# Recognizing an acidic ferredoxin surface with a nanobody

A surface that mixes carboxylates, exposed backbone and hydrophobic side chains poses a problem of compensation: a binder must replace the water it strips from polar groups while fitting closely over the nonpolar ones. Here that surface belonged to the ferredoxin subunit of a Polaromonas non-heme iron oxygenase, and the binder was a 121-residue nanobody. All structures and binding outcomes below came from computation, and none from measurement.

Target: MNNDWIKAAEVSEVESDGTFGVELGGQEICLYKLDDGIYATDGKCTHGDAYLAQGFIVEGSLIECPLHEGTFDIKTGAPTGAPCSVALKCHKVKVTDGVIYIHLDR

Starting nanobody: QVQLQESGGGLVQAGGSLRLSCTYSGQLDSRYFVGWFRQAPGKERETVATIGMGLGIAQYADAVKGRFTISRDNAKDTVYLEMNSLKPEDTAVYYCASIKNGTRSSAKYNWGQGTQVTVSS

Numbering runs sequentially along each chain, without an antibody scheme. Edits always refer to the nanobody. Each mutant was built on, and compared with, the incumbent, the best design up to that point.

## CDR2 beside the target's Q54 loop

The first mutant combined I51→D, G52→Q and Q59→V and was inferior by the score. Binder Q59 had packed against target A50, Q54 and L67 and hydrogen-bonded to Q54 and the Y51 backbone, whereas positions 51 and 52 only grazed Q54. Valine cannot make those side-chain bonds, a plausible cost, but the mutant's pose was uncertain and no edit was isolated.

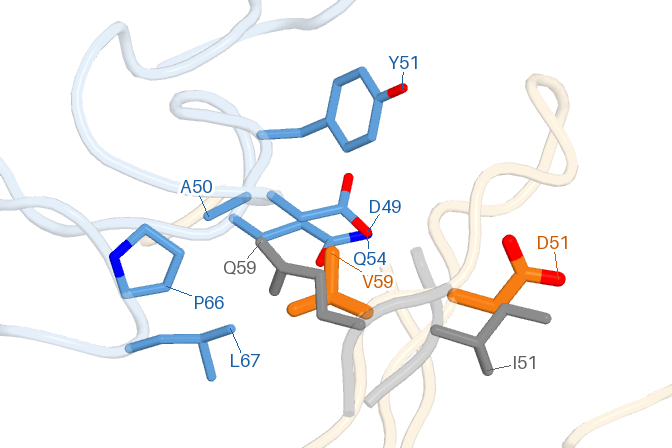
Q59→V and I51→D near target A50, Y51, Q54 and L67, with old side chains gray, new ones orange and target residues blue. In every panel, a dashed line is a polar contact in that particular model; the description keeps to bonds found in a majority of the models.

G52→D alone gave a predicted loss. The model no longer placed the nanobody reliably. A carboxylate where glycine had brushed target Q54 may have been costly to desolvate, or unwelcome near an acidic protein.

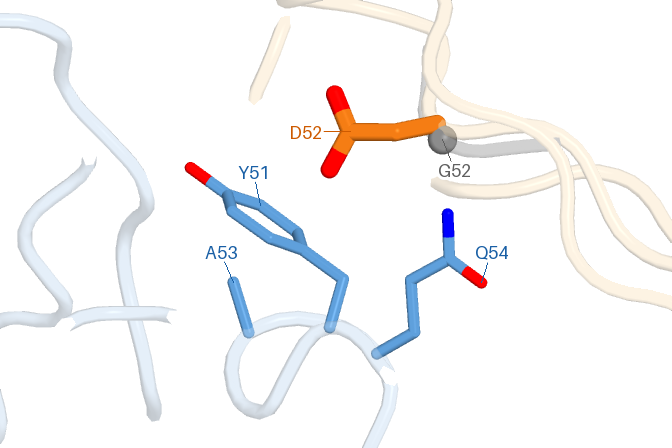
G52→D beside target Y51, A53 and Q54.

## CDR3 and the target's carboxylates

With K100→N and G102→F, the modelled interface deteriorated. Binder K100 had formed a salt bridge with target E15, and G102 a backbone-to-backbone hydrogen bond with target I57. No dependable pose emerged; either the missing charge or a ring crowding the paired backbones could have been responsible.

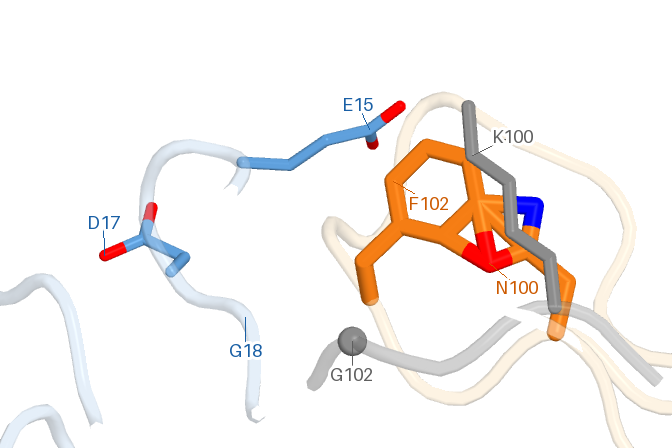
G102→F and K100→N near target E15, D17 and G18, with the mutant laid onto the earlier pose.

G52→L, R104→S and Y109→I together left the score about level, and the incumbent stayed. Binder R104 had rested on target F56, paired with the I57 backbone and formed a salt bridge with E64. In a shifted pose, S104 hydrogen-bonded to target E15 instead, L52 grazed Y51, and I109 lost the tyrosine's faint touch on F56. Binder R31 let go of E15 and L55 of G21, while F33, T47 and D62 reached target A53, L67 and H68, respectively. One set of contacts had apparently been traded for another of similar worth.

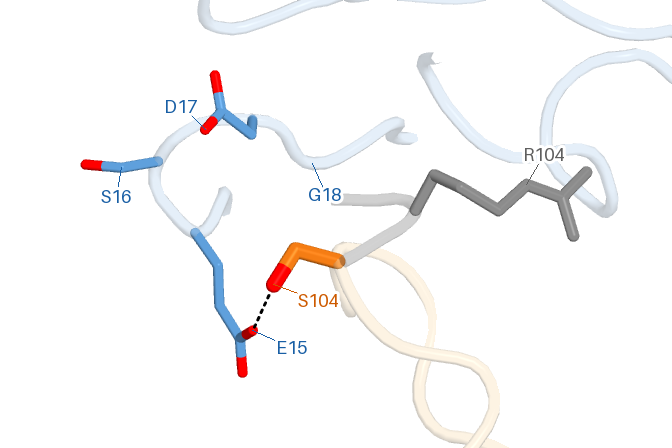
R104→S near target E15, S16, D17 and G18, with the old binder laid onto the new pose.

## CDR1 and CDR2 at target Q54 and G21

A predicted loss followed F33→Y, S106→A and K108→Y. Of the three binder residues, only F33 had held a steady contact, against target Q54. The mutant had no well-defined pose, leaving the cause open.

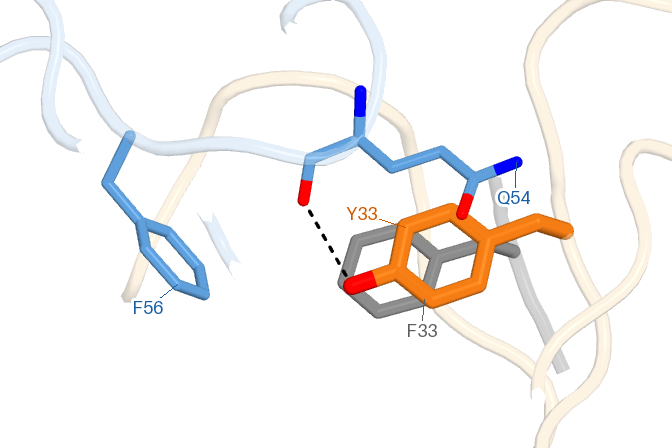
F33→Y beside target Q54 and F56.

Q59→R on its own was inferior by the score. The glutamine's packing and hydrogen bonds gave way to an uncertain placement. Its neutral amide, both donor and acceptor, probably fitted among target A50, Y51, Q54 and L67 in a way that a longer cation could not, despite the target's overall negative charge.

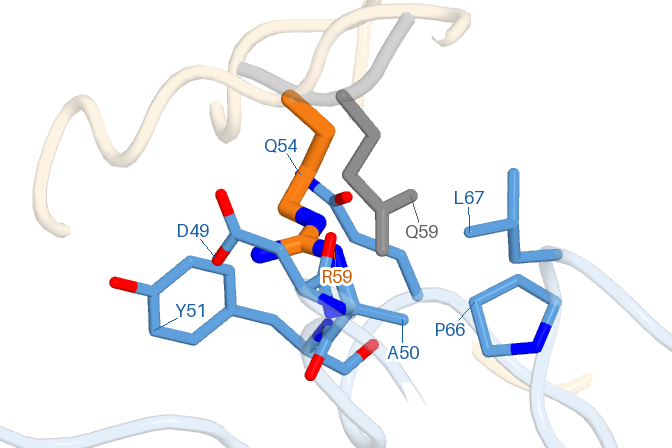
Q59→R among target D49, A50, Y51, Q54 and L67.

When F33→Y was made alone, the modelled interface deteriorated. One added hydroxyl, on a ring that had lain against target Q54, was enough to unsettle the pose. It may have lacked room or a hydrogen-bonding partner.

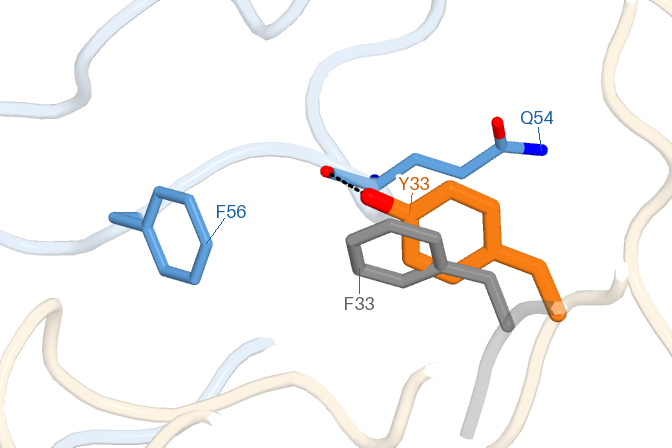
The single edit F33→Y near target Q54 and F56.

L55→Y brought a predicted loss. The leucine had covered target G21 and V22, and the tyrosine mutant could not be positioned with confidence. A large ring may have fitted poorly so close to the strand's backbone.

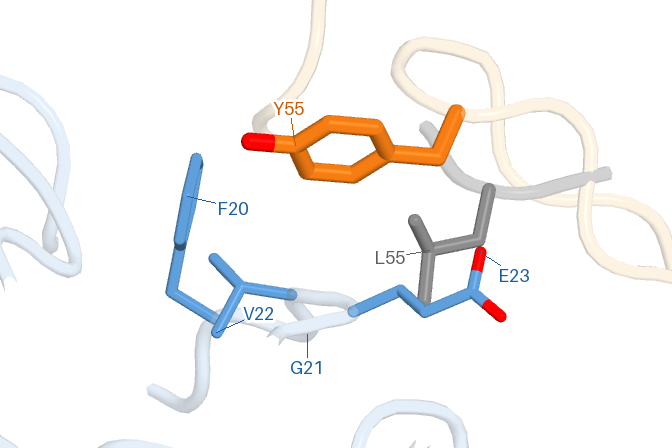
L55→Y beside target F20, G21, V22 and E23.

## CDR3 along the target's F56–I57 strand

The mutant carrying F33→L, G52→S and R104→M was far inferior by the score. Methionine kept a long nonpolar chain but could not reproduce the salt bridge to target E64, while the other edits altered two neighbors of target Q54. Without a reliable pose, their shares could not be separated.

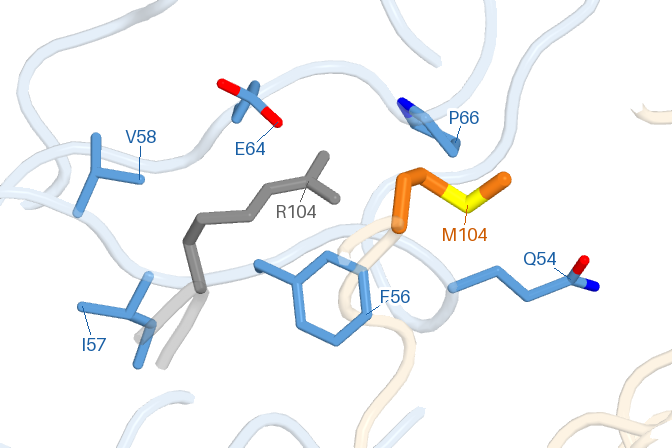
R104→M near target F56, I57 and E64, with the mutant laid onto the earlier pose.

G102→W, R104→Y and A107→V produced a large predicted loss. Binder positions 102 and 104 had paired with the target I57 backbone, and 104 and 107 had packed on F56. The pose became uncertain, perhaps because added bulk obstructed this close approach while the salt bridge to E64 was also removed.

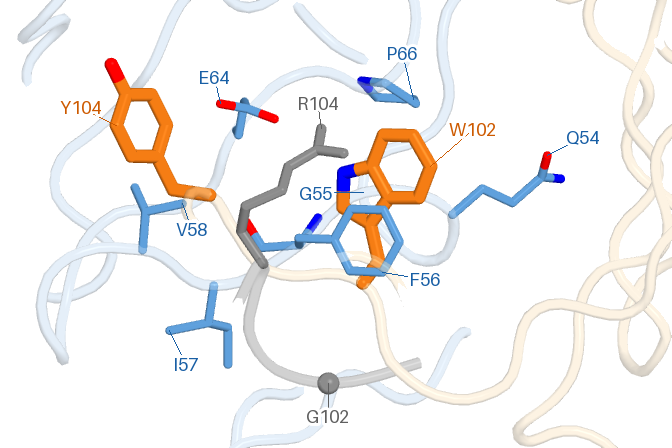
R104→Y and G102→W near target F56, I57 and E64, with the mutant laid onto the earlier pose.

The modelled interface deteriorated sharply with Q59→Y, G102→F and A107→V. These edits removed the amide that bonded to target Y51 and Q54 and enlarged two small residues facing I57 and F56. Disturbing both regions may explain why no convincing placement was found.

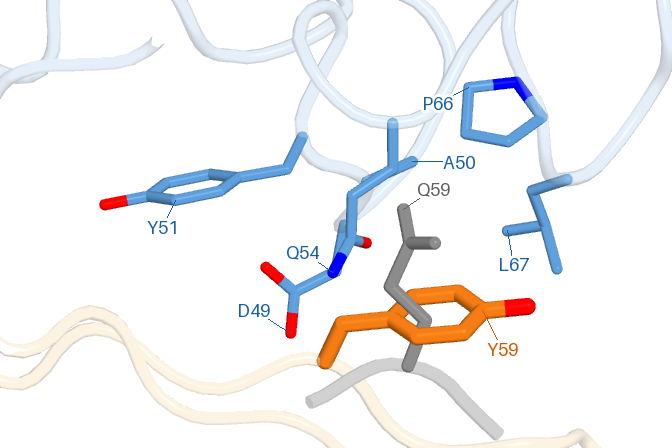
Q59→Y among target A50, Y51, Q54 and L67.

## The target's G21–E28 surface and neighboring loop

I57→W with S105→E gave a predicted gain and became the incumbent. Binder I57 had packed on target Y51. Tryptophan kept that contact and the backbone hydrogen bond to Q54, and extended across G21, V22 and E28, although binder L55 lost G21 and T103 lost its packing on target I57. Position 105 made no steady contact before or after, so the broad indole was the likelier source of the gain, though it was not tested alone.

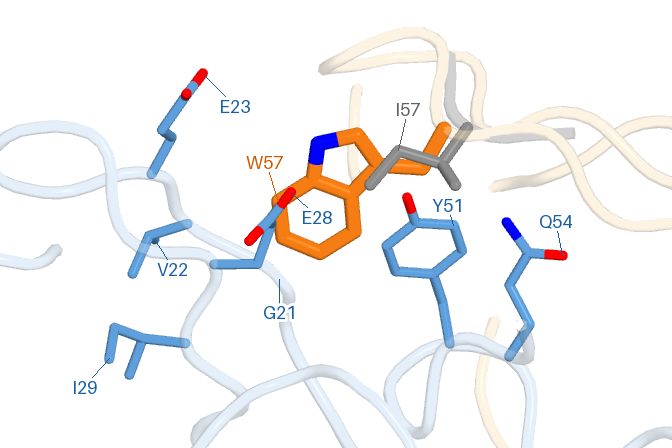
I57→W among target G21, V22, E28, Y51 and Q54.

I99→R was superior by the score and was carried forward. The isoleucine, which lay on target F56 in the starting design, no longer had a steady contact in the incumbent. Arginine packed on F56 and hydrogen-bonded to the backbone of Q54 and G55, probably using its aliphatic stem for the ring and its guanidinium for the carbonyls. Binder F33 also gained target A53, and N101 bonded to the T19 backbone.

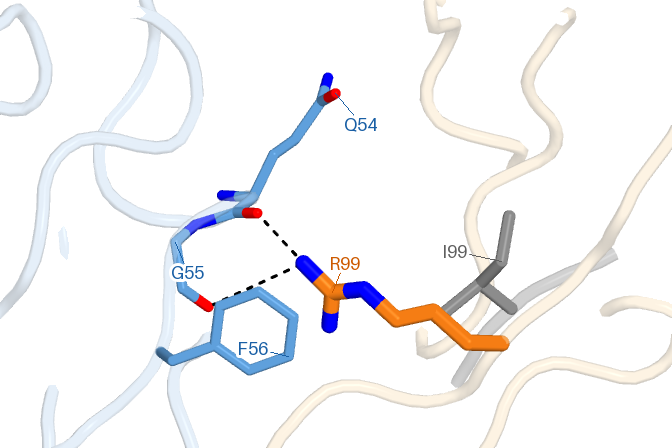
I99→R beside target Q54, G55 and F56.

M53→W resulted in a predicted loss. Neither residue touched the target steadily, and binder Q59 even added packing on target Y51. The contacts did not explain this outcome.

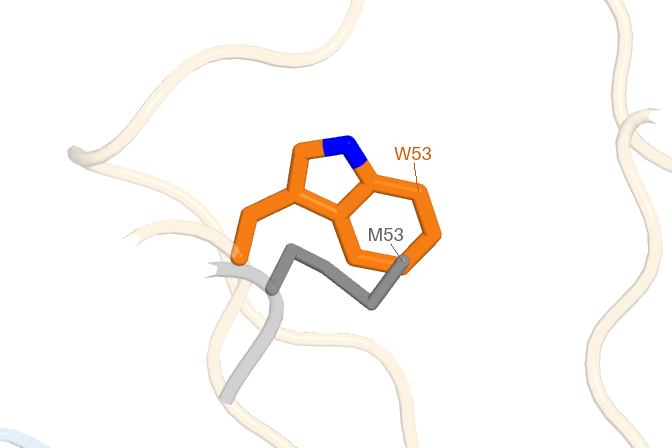
M53→W, with no target residue close enough to be drawn.

With L55→F, R99→T and T103→I, the mutant was far inferior by the score. Binder F55 added target G21 to the leucine's V22 contact, but T99 lost both backbone hydrogen bonds and scarcely reached F56. I103 kept target D17 but not I57, which the threonine had regained. Binder F33 moved from A53 to F56, and R104 picked up V58. Given the earlier gain from arginine, its removal was a likely contributor, and the new packing did not compensate.

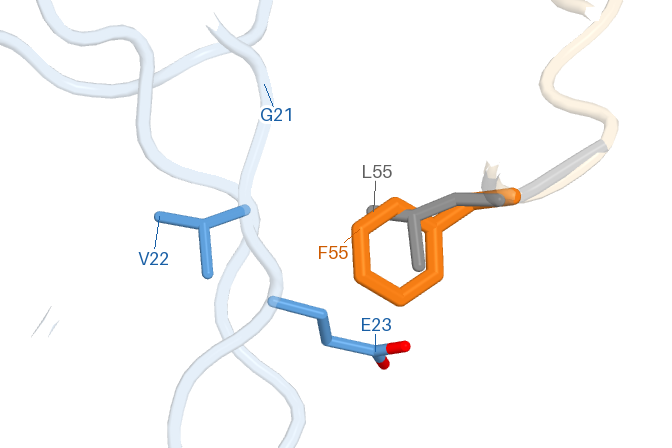
L55→F beside target G21, V22 and E23.

F33→Y, W57→Y and N101→Y led to a large predicted loss. They replaced the ring on target A53 and Q54, the indole spanning G21 to Y51, and the amide bonded to T19. No trustworthy pose remained. Tyrosine at 33 had already been unfavorable alone, so the result did not show whether 57 could accept a smaller ring.

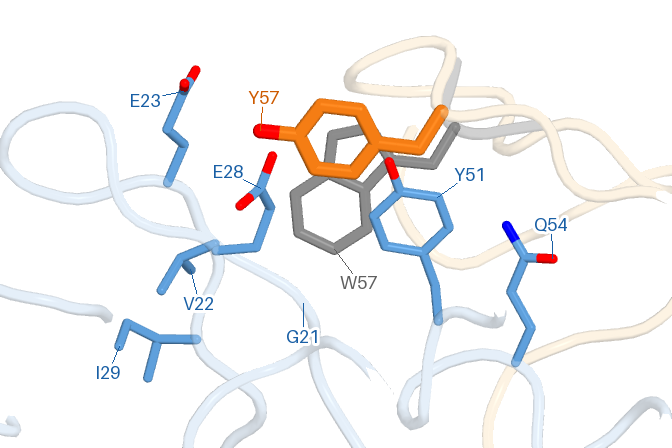
W57→Y among target G21, V22, E28, Y51 and Q54.

The modelled interface improved with F33→I, L55→V and N101→V, and this mutant became the incumbent. Binder I33 kept target Q54 but released A53, and V55 packed on G21 instead of V22. V101 exchanged the hydrogen bond to T19 for light touches on E15, G18, T19 and A53. Compact, branched side chains may have let the loops settle better, but the contacts offered no clear explanation and no single edit could be credited.

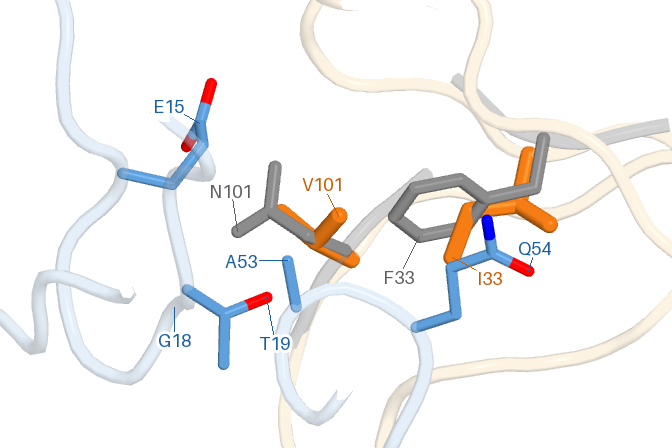
N101→V and F33→I near target E15, G18, T19, A53 and Q54.

## The interface as a whole

That last mutant was the best overall, far superior to the start by the score and with a confidently predicted interface. It carried F33→I, L55→V, I57→W, I99→R, N101→V and S105→E.

Final nanobody: QVQLQESGGGLVQAGGSLRLSCTYSGQLDSRYIVGWFRQAPGKERETVATIGMGVGWAQYADAVKGRFTISRDNAKDTVYLEMNSLKPEDTAVYYCASRKVGTRESAKYNWGQGTQVTVSS

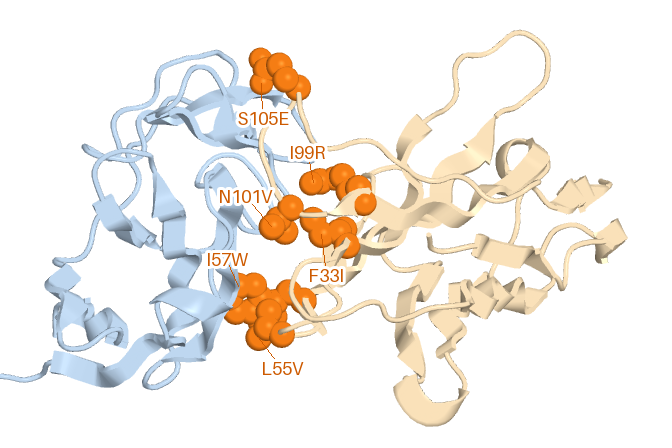
The final complex, with the target pale blue, the binder pale orange and side chains that differ from the start as orange spheres.

The predictions favored surrounding target Q54 with hydrogen-bonding partners: binder T50, Q59, R99 and the backbone at 57. They favored a broad aromatic at binder 57, where tryptophan finally covered target G21, V22, E23, E28 and Y51, and an arginine at 99 that could also lie on F56. Binder R104 and A107 completed the packing on F56, while G102 paired with the target I57 backbone. The preferred design kept cations opposite carboxylates, R31 and K100 at E15 and R104 at E64, although a shifted pose did comparably without R104. Compact aliphatic residues at 33, 55 and 101 were favored as a set.

The predictions argued against tyrosine at binder 33 or 55, aspartate at 52, tryptophan at 53 and arginine at 59. Large rings at 102 appeared only in losing combinations, a weaker warning. On this target, the model preferred bulk and charge placed where they met a specific partner, with the polar contacts around Q54 left intact.